A glutamate on a helical stretch, with a histidine and a phenylalanine in the loops to either side, marked the site where a nanobody was modelled against an S-protein homolog from Erythranthe guttata. All structures and binding outcomes described here came from computation, and none was measured.

The target sequence: MASEKRKCIITPKYTIYVANSLPSDSPQLRLHCASKDDDLGFHNLTTGQIFKWDFCNSYIQNTLFFCHLWWGSKDRAFVVFSSKHRNECFSHSCYWEADPEGILFDGVYPPQILVKYYDWKNASGI

The starting nanobody, numbered sequentially rather than by an antibody scheme: QVQLVESGGGLVQVGGSLRLSCVVSGSIFEGSVIGWYRQAPGKRREMVADINNQGIANYAGSVKGRFTISRDNAKKTSYLQMNNVKPEDTGVYYCRLVDDQLYWGQGTQVTVSS

Modelled complex:
Amino acid sequence: MASEKRKCIITPKYTIYVANSLPSDSPQLRLHCASKDDDLGFHNLTTGQIFKWDFCNSYIQNTLFFCHLWWGSKDRAFVVFSSKHRNECFSHSCYWEADPEGILFDGVYPPQILVKYYDWKNASGI
Amino acid sequence: QVQLVESGGGLVQVGGSLRLSCVVSGSIFEGSVIGWYRQAPGKRREMVADINNQGIANYAGSVKGRFTISRDNAKKTSYLQMNNVKPEDTGVYYCRLVDDQLYWGQGTQVTVSS
Repeated sequence: MASEKRKCIITPKYTIYVANSLPSDSPQLRLHCASKDDDLGFHNLTTGQIFKWDFCNSYIQNTLFFCHLWWGSKDRAFVVFSSKHRNECFSHSCYWEADPEGILFDGVYPPQILVKYYDWKNASGI
Repeated sequence: QVQLVESGGGLVQVGGSLRLSCVVSGSIFEGSVIGWYRQAPGKRREMVADINNQGIANYAGSVKGRFTISRDNAKKTSYLQMNNVKPEDTGVYYCRLVDDQLYWGQGTQVTVSS
């Protein structure tokens, strides 16, 4: 159980959470998250599971992560972190949650007040 | 003590325009993210627009092209210009400020009538 070591000597460390809050009797959440420099791969989450990662906000303030989420016939792609809007993650945590009503966000972990930022879309654009 | 006061809500006809204001007191404001959120009865509060300390704005897809968020740091005020309003824009509109803490306003009612 070695401590996880992230090299954030001068810049702050941010942690991104993507949580599945969808009904357990519905399809699992599939997600794919990436930045220009890092592809975090595809992951399947059961209800209650959280995919998380941390990174150092770059000195040049140009970090951008996006995620694509699939839920059965629905999907949504969106920006989960942008250095230009990092203040919304005011505790250096950006919490996103997949919910039947859409994609919810709070800038603190554990979340306190979740707000819907995006709707689900039908995967075929219907 | 930080206070956010929304104003400018009211009744507006479909296709009309309305301008909301949020005046902030007790905060530095300049280093903050300020935004507008709305809640219809029985629905979850949802993001409408926000704007960071550098003036970079984000919009919900449902309002992009119709609403414009702005800020005036000297007046510690954010504005939401609502154009071409639709029935689904009806709800209570809340101002939110994020500085070293998160603050919500009391809300202002917007009702879009046909």

That glutamate was E88, and its neighbours were H85, N87 and F90. The binder's CDR loops met this patch at the outset: N52 lay against H85, V98 against N87 and L102 against F90, while the backbone of G31 hydrogen bonded to N87. The binder's D50 sat close to E88, a pairing of like charges.

The nanobody's framework engaged a neighbouring target strand. R45 and M47 made backbone hydrogen bonds with the target's K116, and Y37 rested on its V115 and Y117. The binder's R44 and E46 formed salt bridges with E101 and K116, respectively. Each candidate was made from, and compared with, the best design up to that point, called the parent sequence.

## Candidate 1: N52Q

The CDR2 edit N52Q left predicted binding about the same. Asparagine had rested against the target's H85, whereas glutamine, one methylene longer, hydrogen bonded to the backbone of K84. Elsewhere, the binder's R44 gained a salt bridge with the target's D99. The exchange of contacts apparently came out even, and N52 stayed.

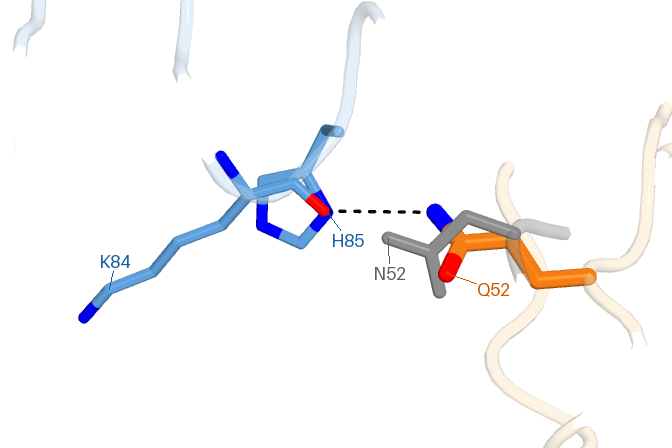
N52Q near the target's K84 and H85, with the old side chain in gray, the new one in orange and target residues in blue. Throughout, dashed lines are the polar contacts of just the one model drawn; the text counts only contacts that most of the models share.

## Candidate 2: V33Q

With V33Q in CDR1, the candidate scored above the parent sequence. Valine had only grazed the target's E88, but glutamine lay along it and formed a hydrogen bond. An amide on a flexible arm can donate to a carboxylate without adding charge, which probably suited this polar spot. The edit was carried forward.

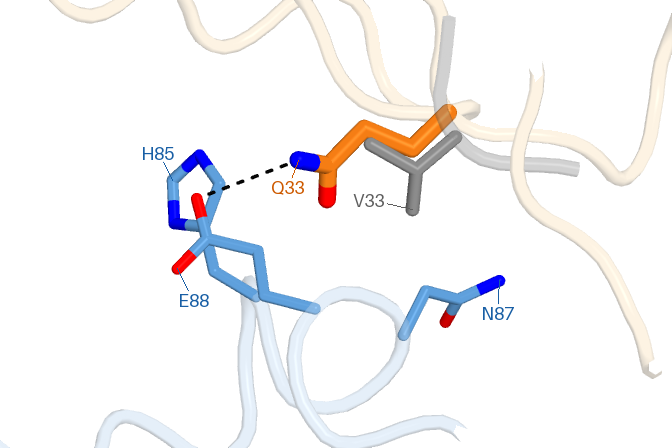
V33Q beside the target's H85, N87 and E88.

## Candidate 3: Q33F and N58G

Pairing Q33F in CDR1 with N58G in CDR2 gave a predicted loss. Phenylalanine spread across the target's H85, N87 and E88 but could not keep glutamine's hydrogen bond to E88. Glycine gave up the hydrogen bond from N58 to H85 and made no lasting contact. Either change could have been costly, and this candidate could not separate them. Neither was kept.

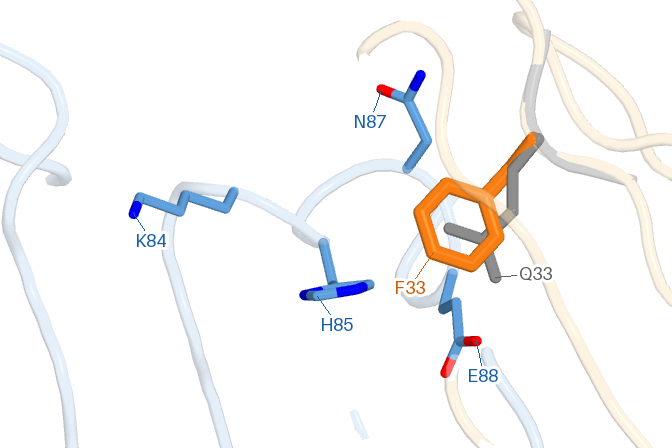
Q33F with the target's K84, H85, N87 and E88.

## Candidate 4: V98D

V98D, in CDR3, scored far below the parent sequence. Valine had sat against the target's N87, but with aspartate the complex could not be modelled with confidence, so there were no reliable new contacts to read. A plausible cause was the placement of a carboxylate near the target's E88, where a small nonpolar group had been. Valine was retained.

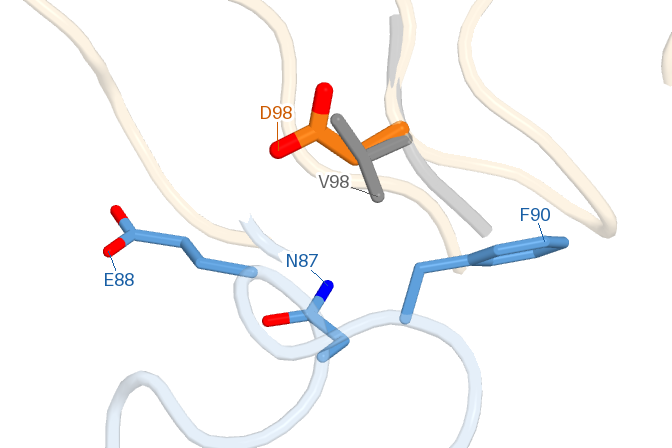
V98D and the target's N87, E88 and F90.

## Candidate 5: D99L

Predicted binding was weaker with D99L, one position further along CDR3. The binder's aspartate had only brushed the target's N87 and F90, and leucine merely brushed F90, so the added hydrophobic surface found little to cover. Such marginal contacts did not explain the loss, and the edit was dropped.

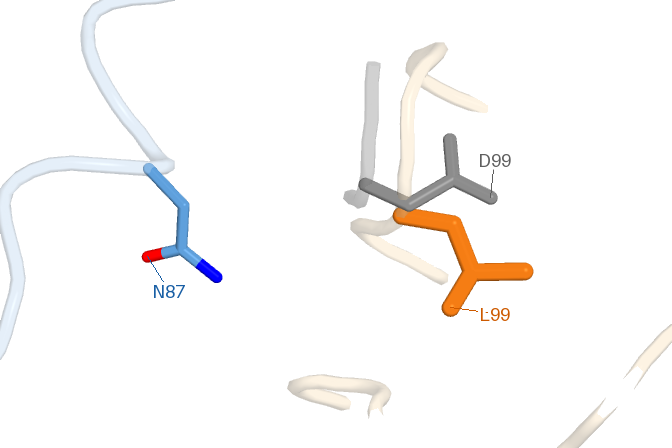
D99L near the target's N87.

## Candidate 6: I56S

The CDR2 edit I56S outperformed the parent sequence in silico. Isoleucine had leaned on the target's K84. With serine that contact disappeared, and the binder's backbone at this position hydrogen bonded to H85. Since the bond came from the main chain, the benefit may have lain in removing bulk and letting the loop settle against the histidine. S56 joined Q33 in the parent sequence.

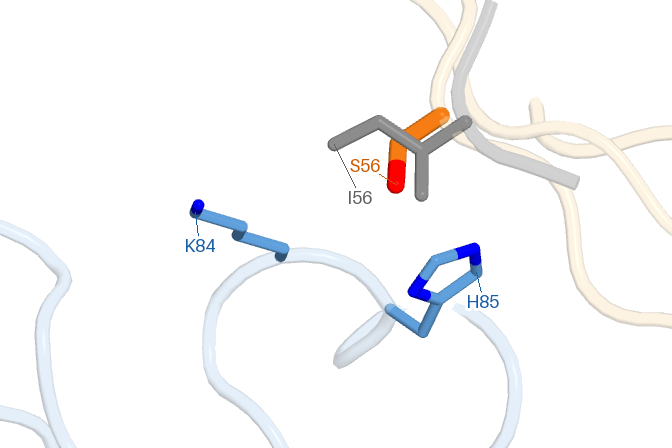
I56S beside the target's K84 and H85.

## Candidate 7: D100T and L102R

Together, the CDR3 edits D100T and L102R produced a large predicted gain. Position 100 made only glancing contact with the target's F90, whether as aspartate or threonine. At 102, arginine kept leucine's packing against F90 and added a salt bridge to D106 and a hydrogen bond to Q112.

Arginine can lay its aliphatic stem on an aromatic ring while its charged tip reaches polar partners beyond. That made L102R the likelier contributor, although removing a negative charge at 100 might also have helped. Both edits were carried forward.

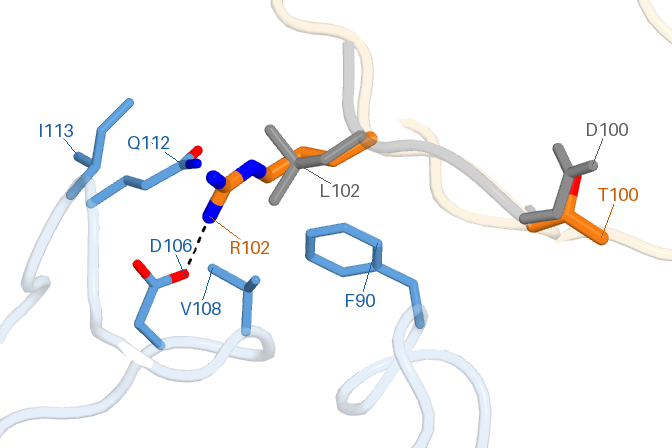
L102R and D100T with the target's F90, D106, V108, Q112 and I113.

## Candidate 8: Q33F

Q33F, this time alone, scored below the parent sequence. By now the glutamine both packed against and hydrogen bonded to the target's H85 and E88. Phenylalanine covered those residues and N87 but offered no hydrogen bonds, and the binder's N52 lost its packing on H85. Broader coverage seemed a poor substitute for polar pairing, so Q33 remained.

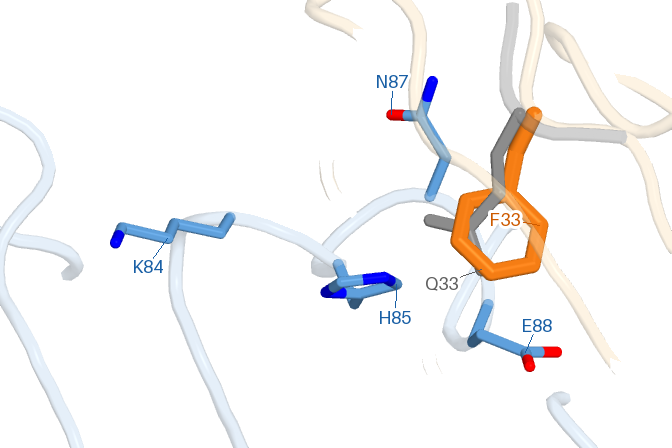
Q33F among the target's K84, H85, N87 and E88.

## Candidate 9: G31D

G31D in CDR1 made no appreciable difference to predicted binding. Glycine had hydrogen bonded to the target's N87 through its backbone, and aspartate did the same. The new carboxylate found no partner on the target, and the edit was not adopted.

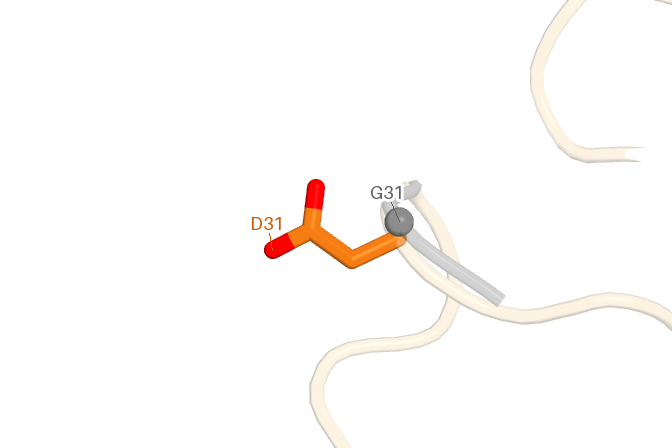
G31D, with no target residue close enough to be drawn.

## Candidate 10: G31H

At the same position, G31H scored level with the parent sequence. The backbone hydrogen bond to the target's N87 again survived, and the ring added no contact. Since an acid and an imidazole were both tolerated, the side chain here probably had little part in the interface. Glycine stayed.

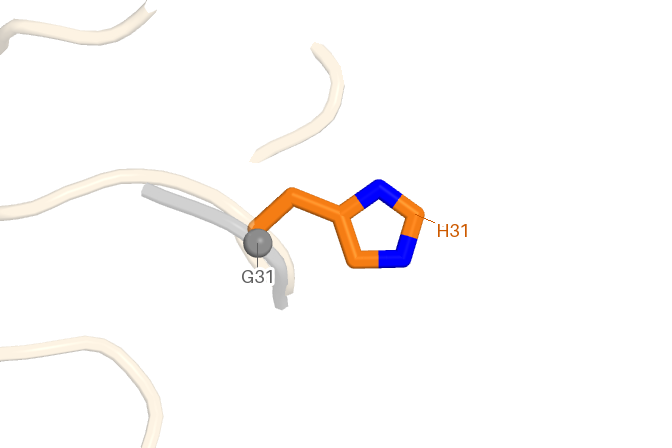
G31H, with no target residue within drawing distance.

## Candidate 11: S32D and R96N

Combining S32D in CDR1 with R96N in CDR3 led to a large predicted loss. Serine had lightly touched the target's N87, while arginine had formed a salt bridge with E88 and a hydrogen bond with Y117. Neither replacement held a stable contact. The binder also lost the packing of Q33 on H85 and of V98 on N87.

R96 had linked the target's helix to its strand, so its removal was the more obvious suspect. However, the edits were never tried separately, and a new acid near this patch could have contributed. Both were discarded.

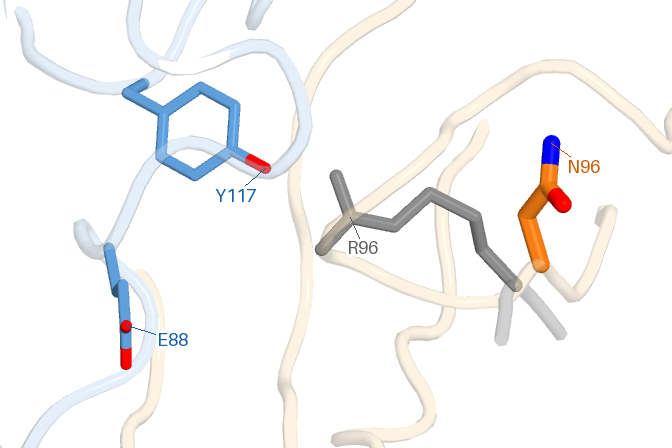
R96N with the target's E88 and Y117.

## Candidate 12: D50A

Predicted binding was much weaker with D50A in CDR2. Aspartate had sat near the like charge of the target's E88, but it had also hydrogen bonded to H85. Alanine scarcely reached either. Although the binder's V98 gained packing on E88, the salt bridge from R96 to E88 vanished, as did the backbone hydrogen bonds from G31 to N87 and from S56 to H85.

D50 therefore seemed to organise a polar network worth more than any repulsion it brought, and it was retained.

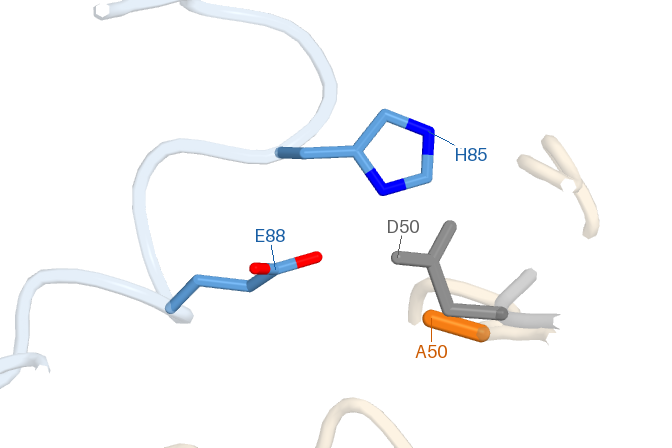
D50A beside the target's H85 and E88.

## Candidate 13: Q33V

Restoring the original valine with Q33V underperformed the parent sequence in silico. Glutamine's hydrogen bonds and packing with the target's H85 and E88 gave way to faint contacts with those residues and N87. Valine apparently lacked reach, and both it and phenylalanine lacked a polar tip. Q33 was kept.

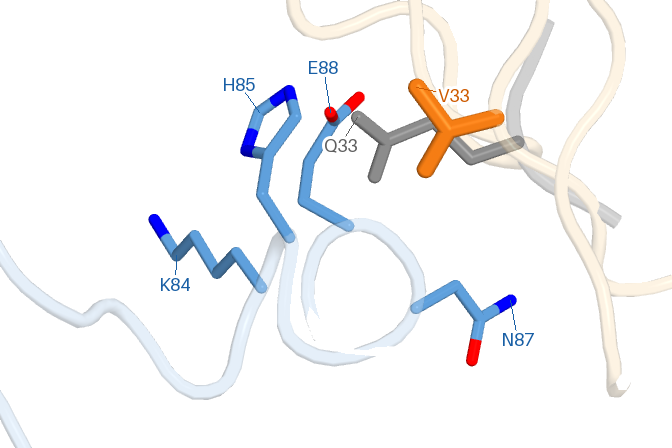
Q33V with the target's K84, H85, N87 and E88.

## Candidate 14: R102I

The CDR3 edit R102I scored far below the parent sequence. Isoleucine still packed against the target's F90, but the salt bridge to D106 and the hydrogen bond to Q112 were gone. Further away, the binder's G31 and S56 lost their backbone hydrogen bonds and Q33 lost its packing on H85, while R44 gained a salt bridge with the target's D99.

Because T100 was unchanged, this candidate isolated the value of arginine over isoleucine. It suggested that covering F90, as leucine had also done, was only part of the job. R102 stayed.

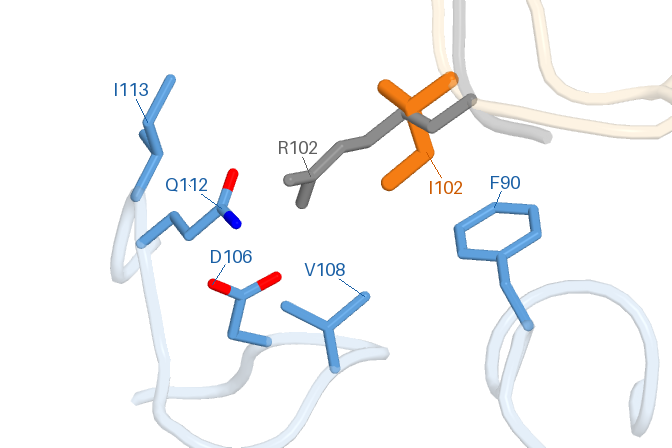
R102I and the target's F90, D106, V108, Q112 and I113.

## Candidate 15: I34M and N52T

I34M in CDR1 and N52T in CDR2 together gave neither a predicted gain nor a loss. Position 34 had no persistent target contact with either side chain. Threonine at 52 still lay against the target's H85 but gave up asparagine's packing and backbone-directed hydrogen bond at K84, and the binder's S56 lost its bond to H85. The contacts did not explain why this cost so little, though position 52 had tolerated glutamine too. The parent sequence was unchanged.

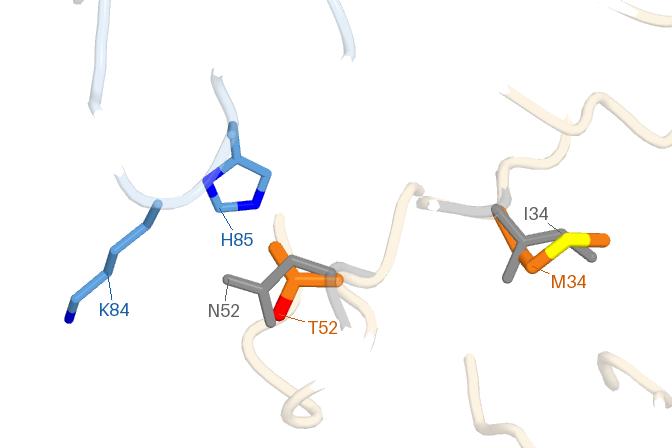
N52T and I34M, shown with the target's K84 and H85.

## Candidate 16: V98L

V98L in CDR3 brought a predicted loss. Valine had packed against the target's N87 and F90, whereas the larger leucine only skimmed these and E88. The binder gained packing from its D99 to N87 and from R102 to V108. However, it lost the hydrogen bonds from G31 to N87 and from N52 to the K84 backbone, along with the packing of Q33 on E88.

The extra bulk probably shifted the fit. Read alongside V98D, this suggested a place for a compact, nonpolar side chain, and valine was kept.

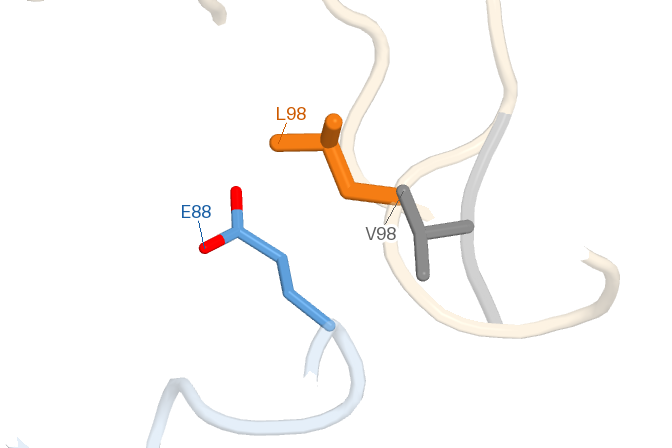
V98L near the target's E88, with the old binder laid onto the new pose.

## The final design and the target's preferences

The best design overall was candidate 7, carrying V33Q, I56S, D100T and L102R. Its predicted binding was far stronger than that of the starting nanobody, and its interface was modelled with confidence.

The final sequence: QVQLVESGGGLVQVGGSLRLSCVVSGSIFEGSQIGWYRQAPGKRREMVADINNQGSANYAGSVKGRFTISRDNAKKTSYLQMNNVKPEDTGVYYCRLVDTQRYWGQGTQVTVSS

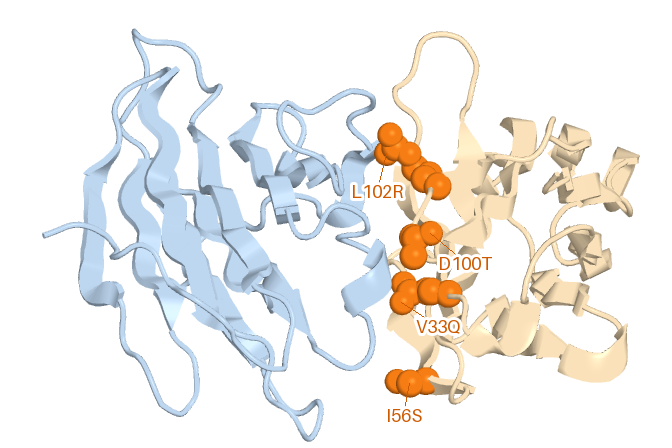
The whole final complex, with the target in pale blue, the binder in pale orange and the side chains that differ from the start as orange spheres.

The predictions favored a polar network around the target's H85 and E88. On the binder, that meant a glutamine at 33 able to hydrogen bond to both, an aspartate at 50 despite the nearby like charge, and a small residue such as serine at 56. R96 and N58 also belonged to this network, though each was changed only alongside another edit. Around the target's F90, the predictions favored compact valine at 98 and an arginine at 102 that could reach on to D106 and Q112.

The binder's framework residues Y37 and R44 to M47 held the target's strand around K116 and Y117, but were never varied. Positions 31 and 52 accepted the substitutions tried without benefit. The predictions argued against nonpolar replacements at 33, 50 and 102, against an acid or extra bulk at 98, and against leucine at 99.